# Nanobody variants against an Arthrobacter HPt domain

A phenylalanine on a helix, in the company of leucines, methionines and charged side chains, marks the site considered here on an HPt domain-containing protein from Arthrobacter.

Target sequence: MNTSSLPLVSMDSLRELEESLDGQSVLCRGFVHRYVQMWPQRLCRIKVAVNSHQWDEATEAALSLFSSSAMVGAEQLGQLAGDLVELLKQRHFEGASDYLAALALCGDRTAVELEDSYVQSTA

Starting nanobody: QLQLVESGGGLVQAGGSMRLSCAASGSNDEDIMGWHRQAPGKQRELVAAVMDDVTGYTDSVKGRFTISRDNTKNTVYLQMNSLKVEDTAVYYCARFDDPKREKAYWGQGTQVTVSS

Predicted starting complex, target first:
């Protein structure tokens, strides 16, 4: 429910990132491309930590995903990561484990959208 | 919570070198970190930024400055070589902001003064 009103990717956020890099769009696309490349590893880090009950590591991994998703305008993925952080802080561990499938699906779609609509569009 | 502490500034002769450090507790190699500077009477400008192994520099410092990250110490460095009087500024470490948190969080800054 939390992501139903959010875009998968915010182009306003990507424009703001470019502006913070003094308009260096090639650099910005490089950063976003690296974010896309790292998505499978970020997901794996979260899943391993949750499934092995390493709750501090799971929280840190989810916070890292939340922060990086916000920077690149991945609004739905960022919301799910933030929700996961809250579940972990509240020690709702069964809820956190159940969240992993939704996180994976959203992240996979986010990675495709960022690659297709931003990284490849002028580079 | 993320805290940014800059160090390493000071006075240096033109042509000299200096390294700035930014201790950034809670950071990781997937955050975009960087350095900005503000010379007297000018707007703050980007100097260098890094995310993981991707780096970028403003044109005026390319080939002279190198940004790097030591993940084991949660520290970002700016190595400044061949310093010019024009590099005189307050240098700020920053984590680039996200839209939901409004603005990049800045450190207190460290003064770099390059004398001729």
């Amino acid at each position: 429910m939390n992501t139903s009103s959010l875009p998968l990717v915010s182009m306003d956020s990507l424009r703001e990132l470019e502006e913070s890099l003094d308009g260096q769009s090639v650099l910005c696309r490089g950063f976003v491309h690296r974010y896309v490349q790292m998505w499978p590893q970020r997901l794996c880090r979260i899943k391993v930590a949750v499934n092995s009950h390493q709750w501090d590591e799971a929280t840190e991994a989810a916070l890292s995903l939340f922060s990086s998703s916000a920077m690149v305008g991945a609004e739905q993925l960022g919301q799910l990561a933030g929700d996961l952080v809250e579940l972990l802080k509240q020690r709702h561990f069964e809820g956190a484990s159940d969240y992993l499938a939704a996180l994976a699906l959203c992240g996979d779609r986010t990675a495709v959208e960022l690659e297709d609509s931003y990284v490849q569009s002028t580079a | 919570q993320l805290q940014l502490v800059e160090s390493g500034g000071g006075l240096v002769q033109a042509g000299g070198s200096m390294r700035l450090s930014c201790a950034a507790s809670g950071s990781n190699d997937e955050d975009i970190m960087g350095w900005h500077r503000q010379a007297p009477g000018k707007q703050r400008e980007l100097v260098a930024a890094v995310m993981d192994d991707v780096t970028g520099y403003t044109d005026s410092v390319k080939g002279r400055f190198t940004i790097s990250r030591d993940n084991t110490k949660n520290t970002v460095y700016l190595q400044m070589n061949s310093l010019k009087v024009e590099d005189t500024a307050v240098y700020y470490c920053a984590r680039f902001d996200d839209p939901k948190r409004e603005k990049a969080y800045w450190g207190q800054g460290t003064q770099v003064t390059v004398s001729s």

All structures and outcomes reflect how a predictive model sees the interface, and none is a laboratory measurement. Numbering runs sequentially along each chain, without an antibody scheme. Each step mutates the baseline, the best nanobody so far, and target residues are labelled as such.

## Step 1: D31Y and I32Q

Asp31 and Ile32 lie in CDR1, the first binding loop, and their partners are unknown because the starting design cannot be placed reliably. With D31Y and I32Q, predicted binding is reduced. The variant's placement is also uncertain, so contacts offer no explanation.

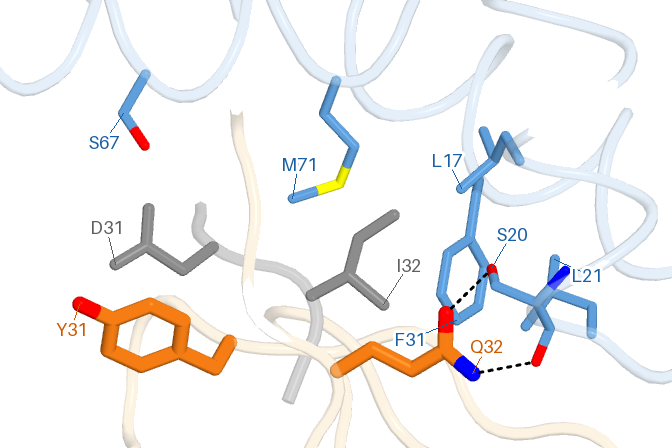
D31Y and I32Q near target Leu21, Phe31 and Met71, with old side chains gray, new ones orange and target residues blue. Only one of the repeated predictions is pictured each time, with dashes for its possible hydrogen bonds; only those that persist from model to model count as bonds in the text.

## Step 2: D97E and A104I

D97E and A104I enlarge two CDR3 residues of the starting design, neither with assignable contacts. The pair is predicted to be advantageous and enters the baseline. The nanobody now has a defined position, with Glu97 grazing target Ser67 and Met71 and Ile104 making no consistent contact. Such sparse contact suggests an indirect effect, perhaps on loop shape.

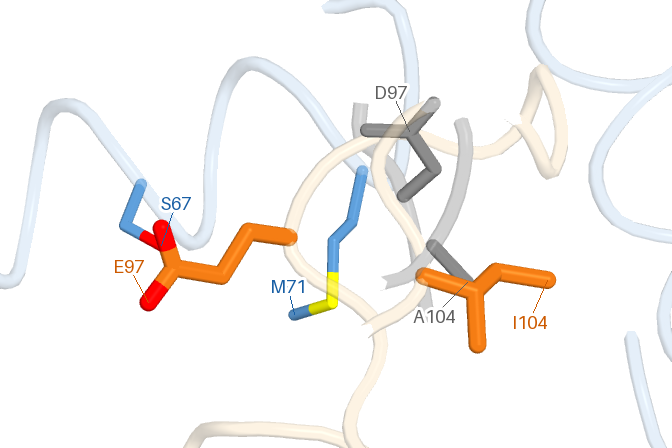
D97E and A104I with target Ser67 and Met71.

## Step 3: M51T and Y57F

In CDR2, M51T shortens a methionine resting against target Phe31, Arg34 and Tyr35, while Y57F removes the hydroxyl from a tyrosine skimming target Gln24. Predicted binding is greatly reduced, and no reliable complex emerges. Threonine may be too short and polar for this aromatic patch, although Y57F could contribute.

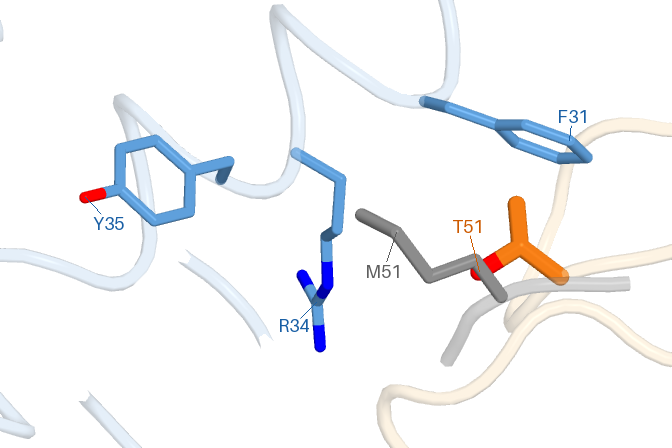
M51T beside target Phe31, Arg34 and Tyr35.

## Step 4: P99D and K100Y

P99D replaces a CDR3 proline lying against target Glu16, Leu17 and Met71, and K100Y replaces a lysine that also meets target Glu16. The variant is expected to be a much weaker binder, and its position is unresolved. Adding a negative charge and removing a positive one beside a glutamate plausibly causes repulsion.

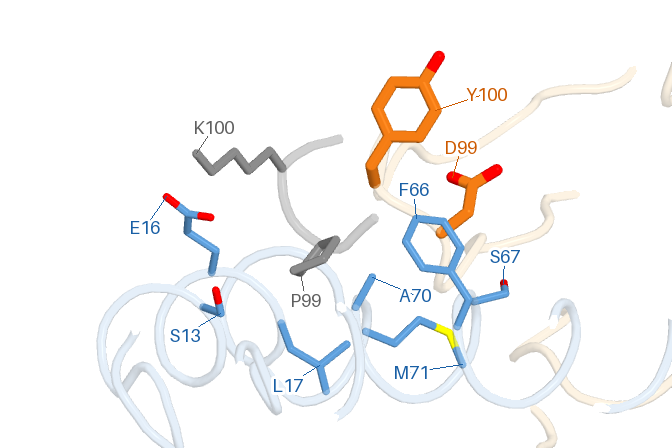
P99D and K100Y, overlaid on the baseline pose, near target Glu16, Leu17 and Met71.

## Step 5: M51L and P99L

M51L puts leucine where Met51 meets target Phe31, Arg34 and Tyr35, and P99L does so where Pro99 meets target Glu16, Leu17 and Met71. Predicted binding is essentially unchanged, and the baseline stays. Leu51 retains target Phe31, while Leu99 only brushes target Ala70. Keeping both positions nonpolar may matter more than their exact contacts.

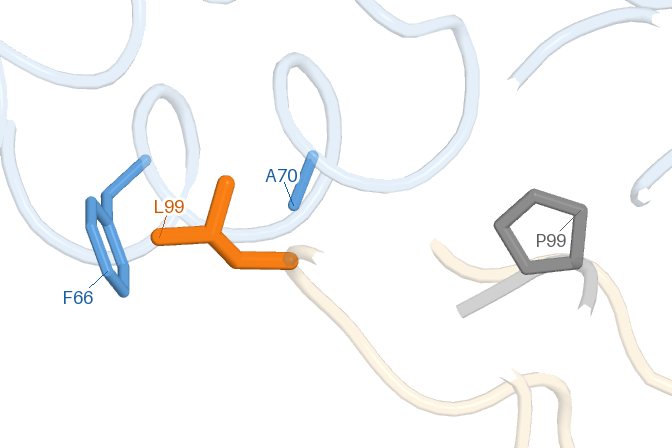
P99L near target Phe66 and Ala70, with the baseline overlaid on the variant's pose.

## Step 6: P99D and R101V

P99D again alters the proline beside target Glu16, Leu17 and Met71, now with R101V at a CDR3 arginine lacking a regular partner. The result is far inferior by the score and cannot be docked with confidence. As in step 4, the loop becomes more negative near target Glu16, a possible shared cause.

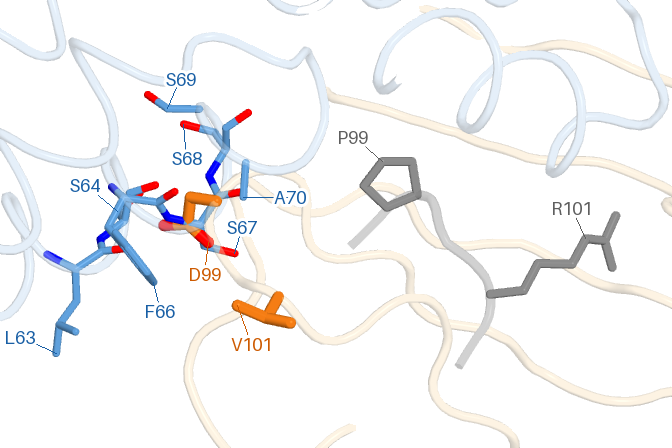
P99D and R101V, overlaid on the baseline pose, with target Phe66, Ser67 and Ala70.

## Step 7: D52S and T55I

In CDR2, D52S removes an aspartate that forms a salt bridge with target Arg34, and T55I changes a threonine just touching target Leu27. Predicted binding is improved, and both mutations are carried forward. Ser52 stays against target Arg34 and hydrogen-bonds to it, so that salt bridge appears dispensable. Ile55 may suit target Leu27 better, but their contact remains marginal and does not clearly explain the gain.

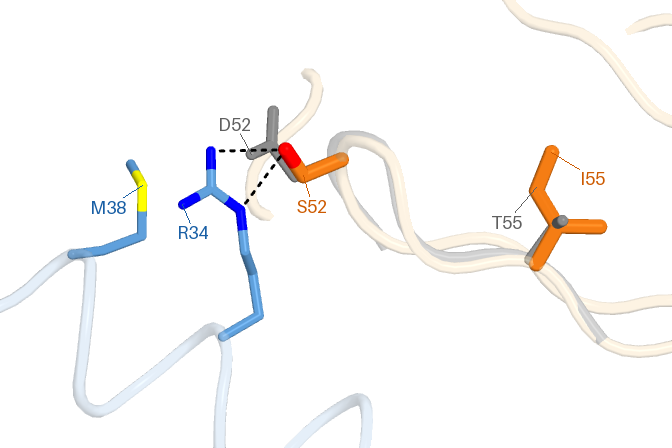
D52S and T55I with target Arg34 and Met38.

## Step 8: S52D and D98L

S52D reverts the serine bonded to target Arg34, and D98L replaces a CDR3 aspartate resting on target Ala70. The combination is predicted to be severely damaging, leaving no dependable pose. Because an earlier baseline accommodates Asp52, suspicion falls on the loss of polarity at position 98, though D98L is not tested alone.

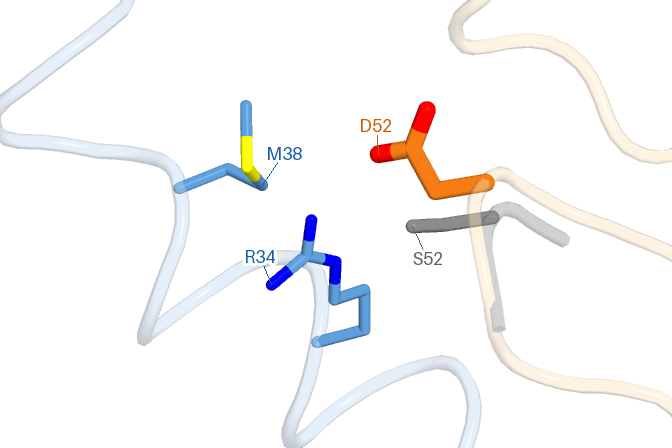
S52D beside target Arg34 and Met38.

## Step 9: I32F and K103S

I32F enlarges the CDR1 isoleucine seated on target Phe31 and Met71, while K103S shortens a CDR3 lysine with no persistent contact. Predicted binding is sharply reduced, and the geometry becomes uncertain. A phenyl ring may fit poorly in a hydrophobic space that suits isoleucine, although an indirect effect of K103S remains possible.

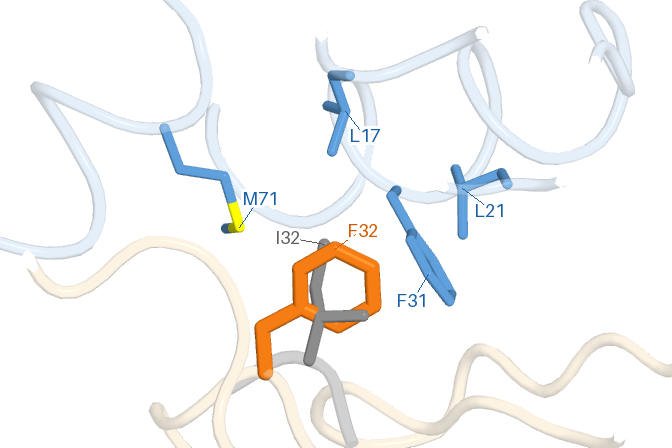
I32F among target Leu17, Leu21, Phe31 and Met71.

## Step 10: I32V and Y57H

I32V trims the same isoleucine on target Phe31 and Met71, and Y57H replaces the tyrosine at the edge of target Gln24. This design is expected to be a far weaker binder. Val32 keeps both partners, but His57 has no stable one, and nanobody Phe96 and Asp98 lose their packing against target Leu21 and Ala70, respectively. Either mutation may shift how the nanobody sits, loosening CDR3.

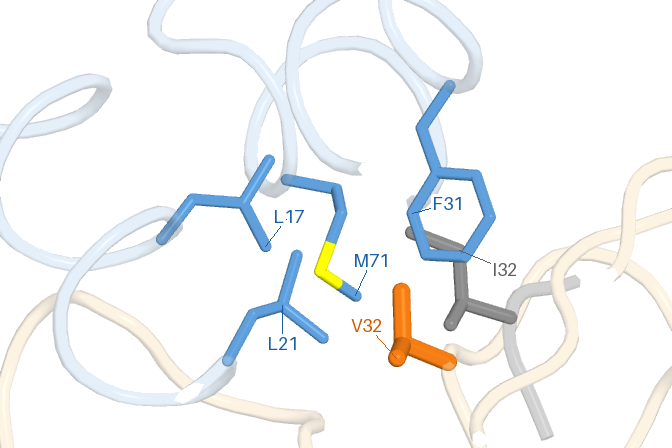
I32V among target Leu17, Leu21, Phe31 and Met71.

## Step 11: V50I and F96P

V50I extends a CDR2 valine in slight contact with target Phe31, and F96P replaces a CDR3 ring covering target Ser20, Leu21 and Met71. By the score, the variant is markedly inferior, and it has no trustworthy placement. Proline removes the aromatic surface and constrains the backbone, making it the likelier cause.

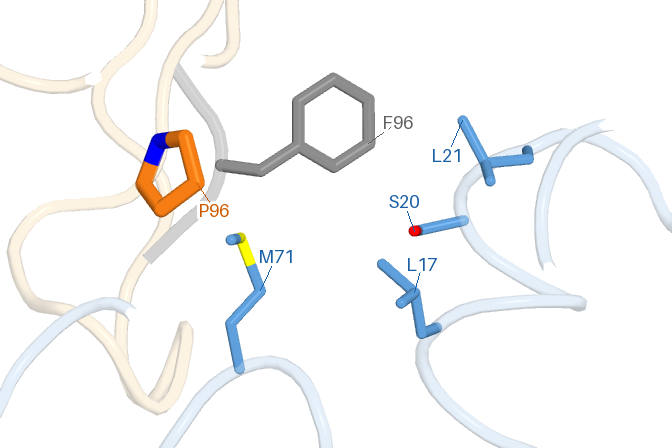
F96P, overlaid on the baseline pose, near target Ser20, Leu21 and Met71.

## Step 12: E30I, V54L and P99D

E30I replaces a CDR1 glutamate that lies against target Met38, pairs with target Arg42 and hydrogen-bonds to target Ser64. V54L enlarges a CDR2 valine on target Gly30, Phe31 and Arg34, and P99D changes a proline now only grazing target Glu16. Together they are predicted to be highly damaging, with no settled pose. Lost polar bonds may matter, but every variant containing P99D fares badly, so the causes cannot be separated.

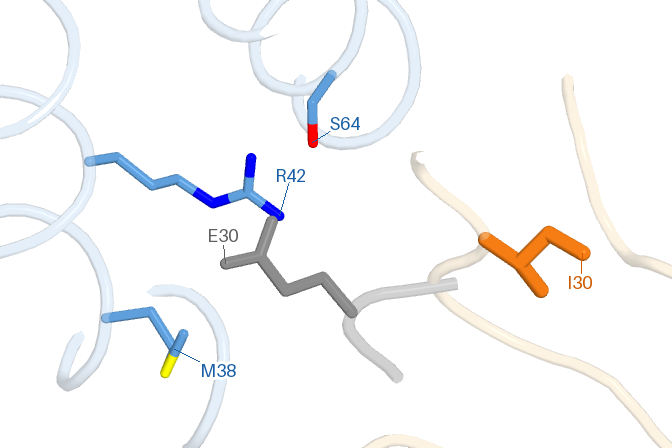
E30I, overlaid on the baseline pose, near target Met38, Arg42 and Ser64.

## Step 13: E30Q and D53T

E30Q and D53T neutralize Glu30 in CDR1 and Asp53 in CDR2, which form salt bridges with target Arg42 and Arg34, respectively. Predicted binding is greatly reduced, and the complex is poorly defined. Glutamine nearly preserves glutamate's shape, so the likely problem is lost negative charge at one or both positions.

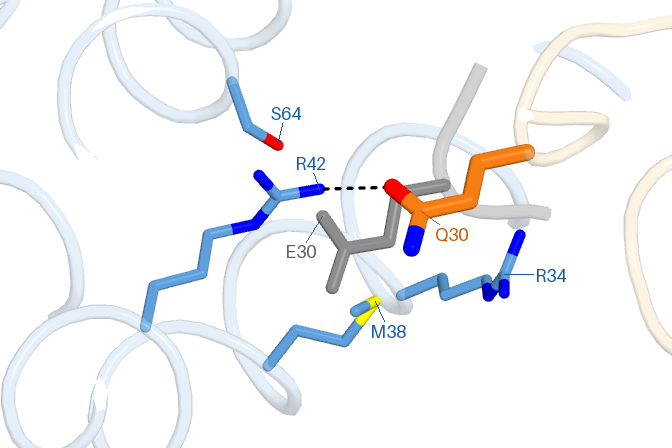
E30Q with target Arg34, Met38, Arg42 and Ser64.

## Step 14: S52D, D98K and E102L

S52D changes the serine bonded to target Arg34, D98K reverses the charge beside target Ala70, and E102L replaces a CDR3 glutamate without a steady partner. The variant is expected to be a stronger binder and becomes the baseline.

Asp52 regains its salt bridge to target Arg34 and meets target Met38. Lys98 pairs with target Glu16, hydrogen-bonds to the target's Ser13 and Ala70 backbone, and leans on target Met71. Leu102 covers target Glu16, Leu17, Ser20 and Met71, adding a backbone hydrogen bond to that glutamate, while nanobody Met51 leaves target Tyr35. CDR3 probably now complements this acidic and nonpolar surface better, though no single mutation can take the credit.

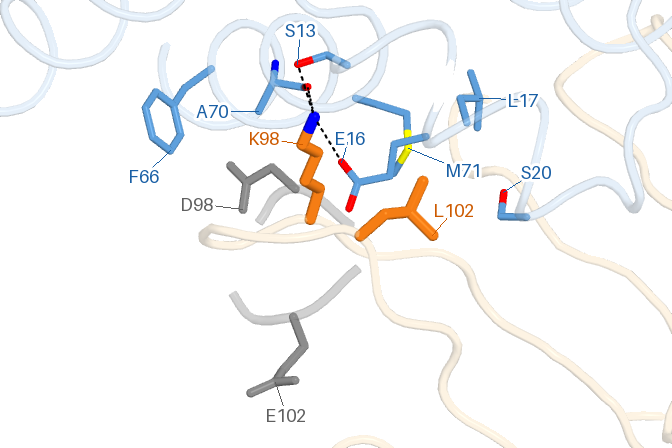
D98K and E102L with target Ser13, Glu16, Leu17, Ser20, Ala70 and Met71.

## Step 15: V54Y and Y57D

V54Y places a ring where valine meets target Gly30, Phe31 and Arg34, and Y57D removes one that skims target Gln24. The design is superior by the score, and both mutations are kept. Tyr54 holds the same partners, while Asp57 has no lasting contact.

Nanobody Met51 trades target Arg34 for target Ser68 and Met71. Nanobody Glu30 settles against target Ser64, losing target Met38 and the salt bridge to target Arg42. The target's glycine may leave room for a broad ring, but the gain could also reflect Asp57 or this rearrangement.

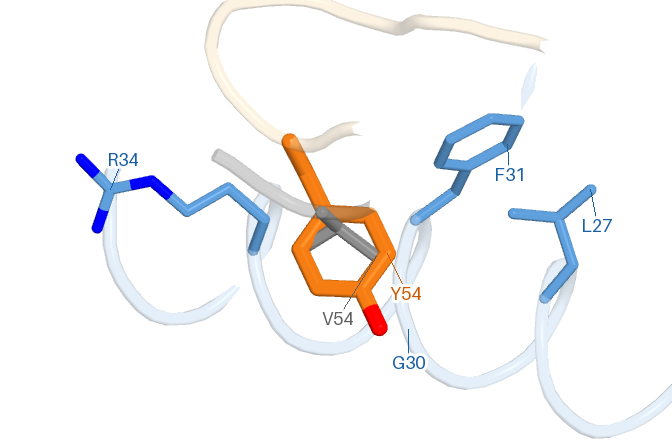
V54Y beside target Leu27, Gly30, Phe31 and Arg34.

## Step 16: G56L and R101N

G56L adds a side chain to a CDR2 glycine lightly touching target Leu27, and R101N replaces an arginine now brushing target Glu16. Predicted binding is steeply reduced, with no reliable pose, and neither mutation is kept. Leucine may crowd or strain CDR2, and asparagine removes positive charge near the target's glutamate.

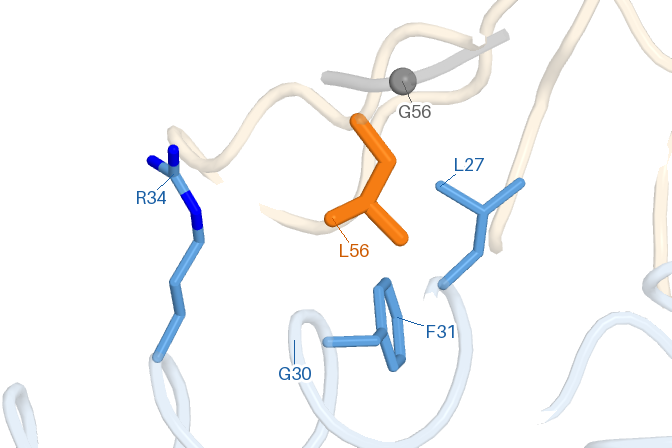
G56L near target Leu27, Gly30, Phe31 and Arg34.

## The resulting design

The step 15 design is the best overall and is expected to be a far stronger binder than the start. It carries V54Y, T55I, Y57D, D97E, D98K, E102L and A104I, with position 52 back at aspartate.

Final sequence: QLQLVESGGGLVQAGGSMRLSCAASGSNDEDIMGWHRQAPGKQRELVAAVMDDYIGDTDSVKGRFTISRDNTKNTVYLQMNSLKVEDTAVYYCARFEKPKRLKIYWGQGTQVTVSS

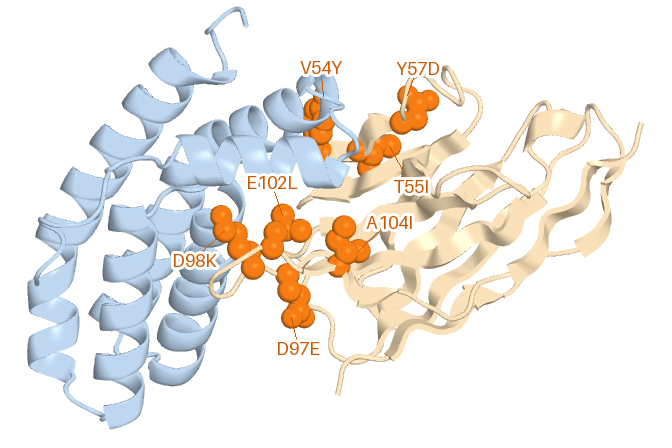
The final complex, with the target pale blue, the nanobody pale orange and side chains that differ from the start as orange spheres.

## What this target wants from a binder

The predictions favor a hydrophobic center. Nanobody Ile32 and Met51 cover target Phe31 and Met71, with nanobody Ala49 and Tyr54 also against the phenylalanine, and leucine appears tolerated at position 51. Aromatic Phe96 and aliphatic Leu102 extend the nanobody's cover over target Leu17, Ser20 and Leu21, while framework Leu46 meets target Leu21 and Asp22.

They also favor matched charges around that center: nanobody Asp52 and Asp53 opposite target Arg42 and Arg34, and nanobody Lys98 opposite target Glu16. Nanobody Glu30 adds a hydrogen bond to target Ser64.

Because mutations come in groups, the cautions are inferences. The predictions disfavor resizing Ile32, neutralizing Glu30 and Asp53 together, and making positions 99 to 101 more negative. They also argue against threonine at 51, proline at 96, and leucine at 56 or 98.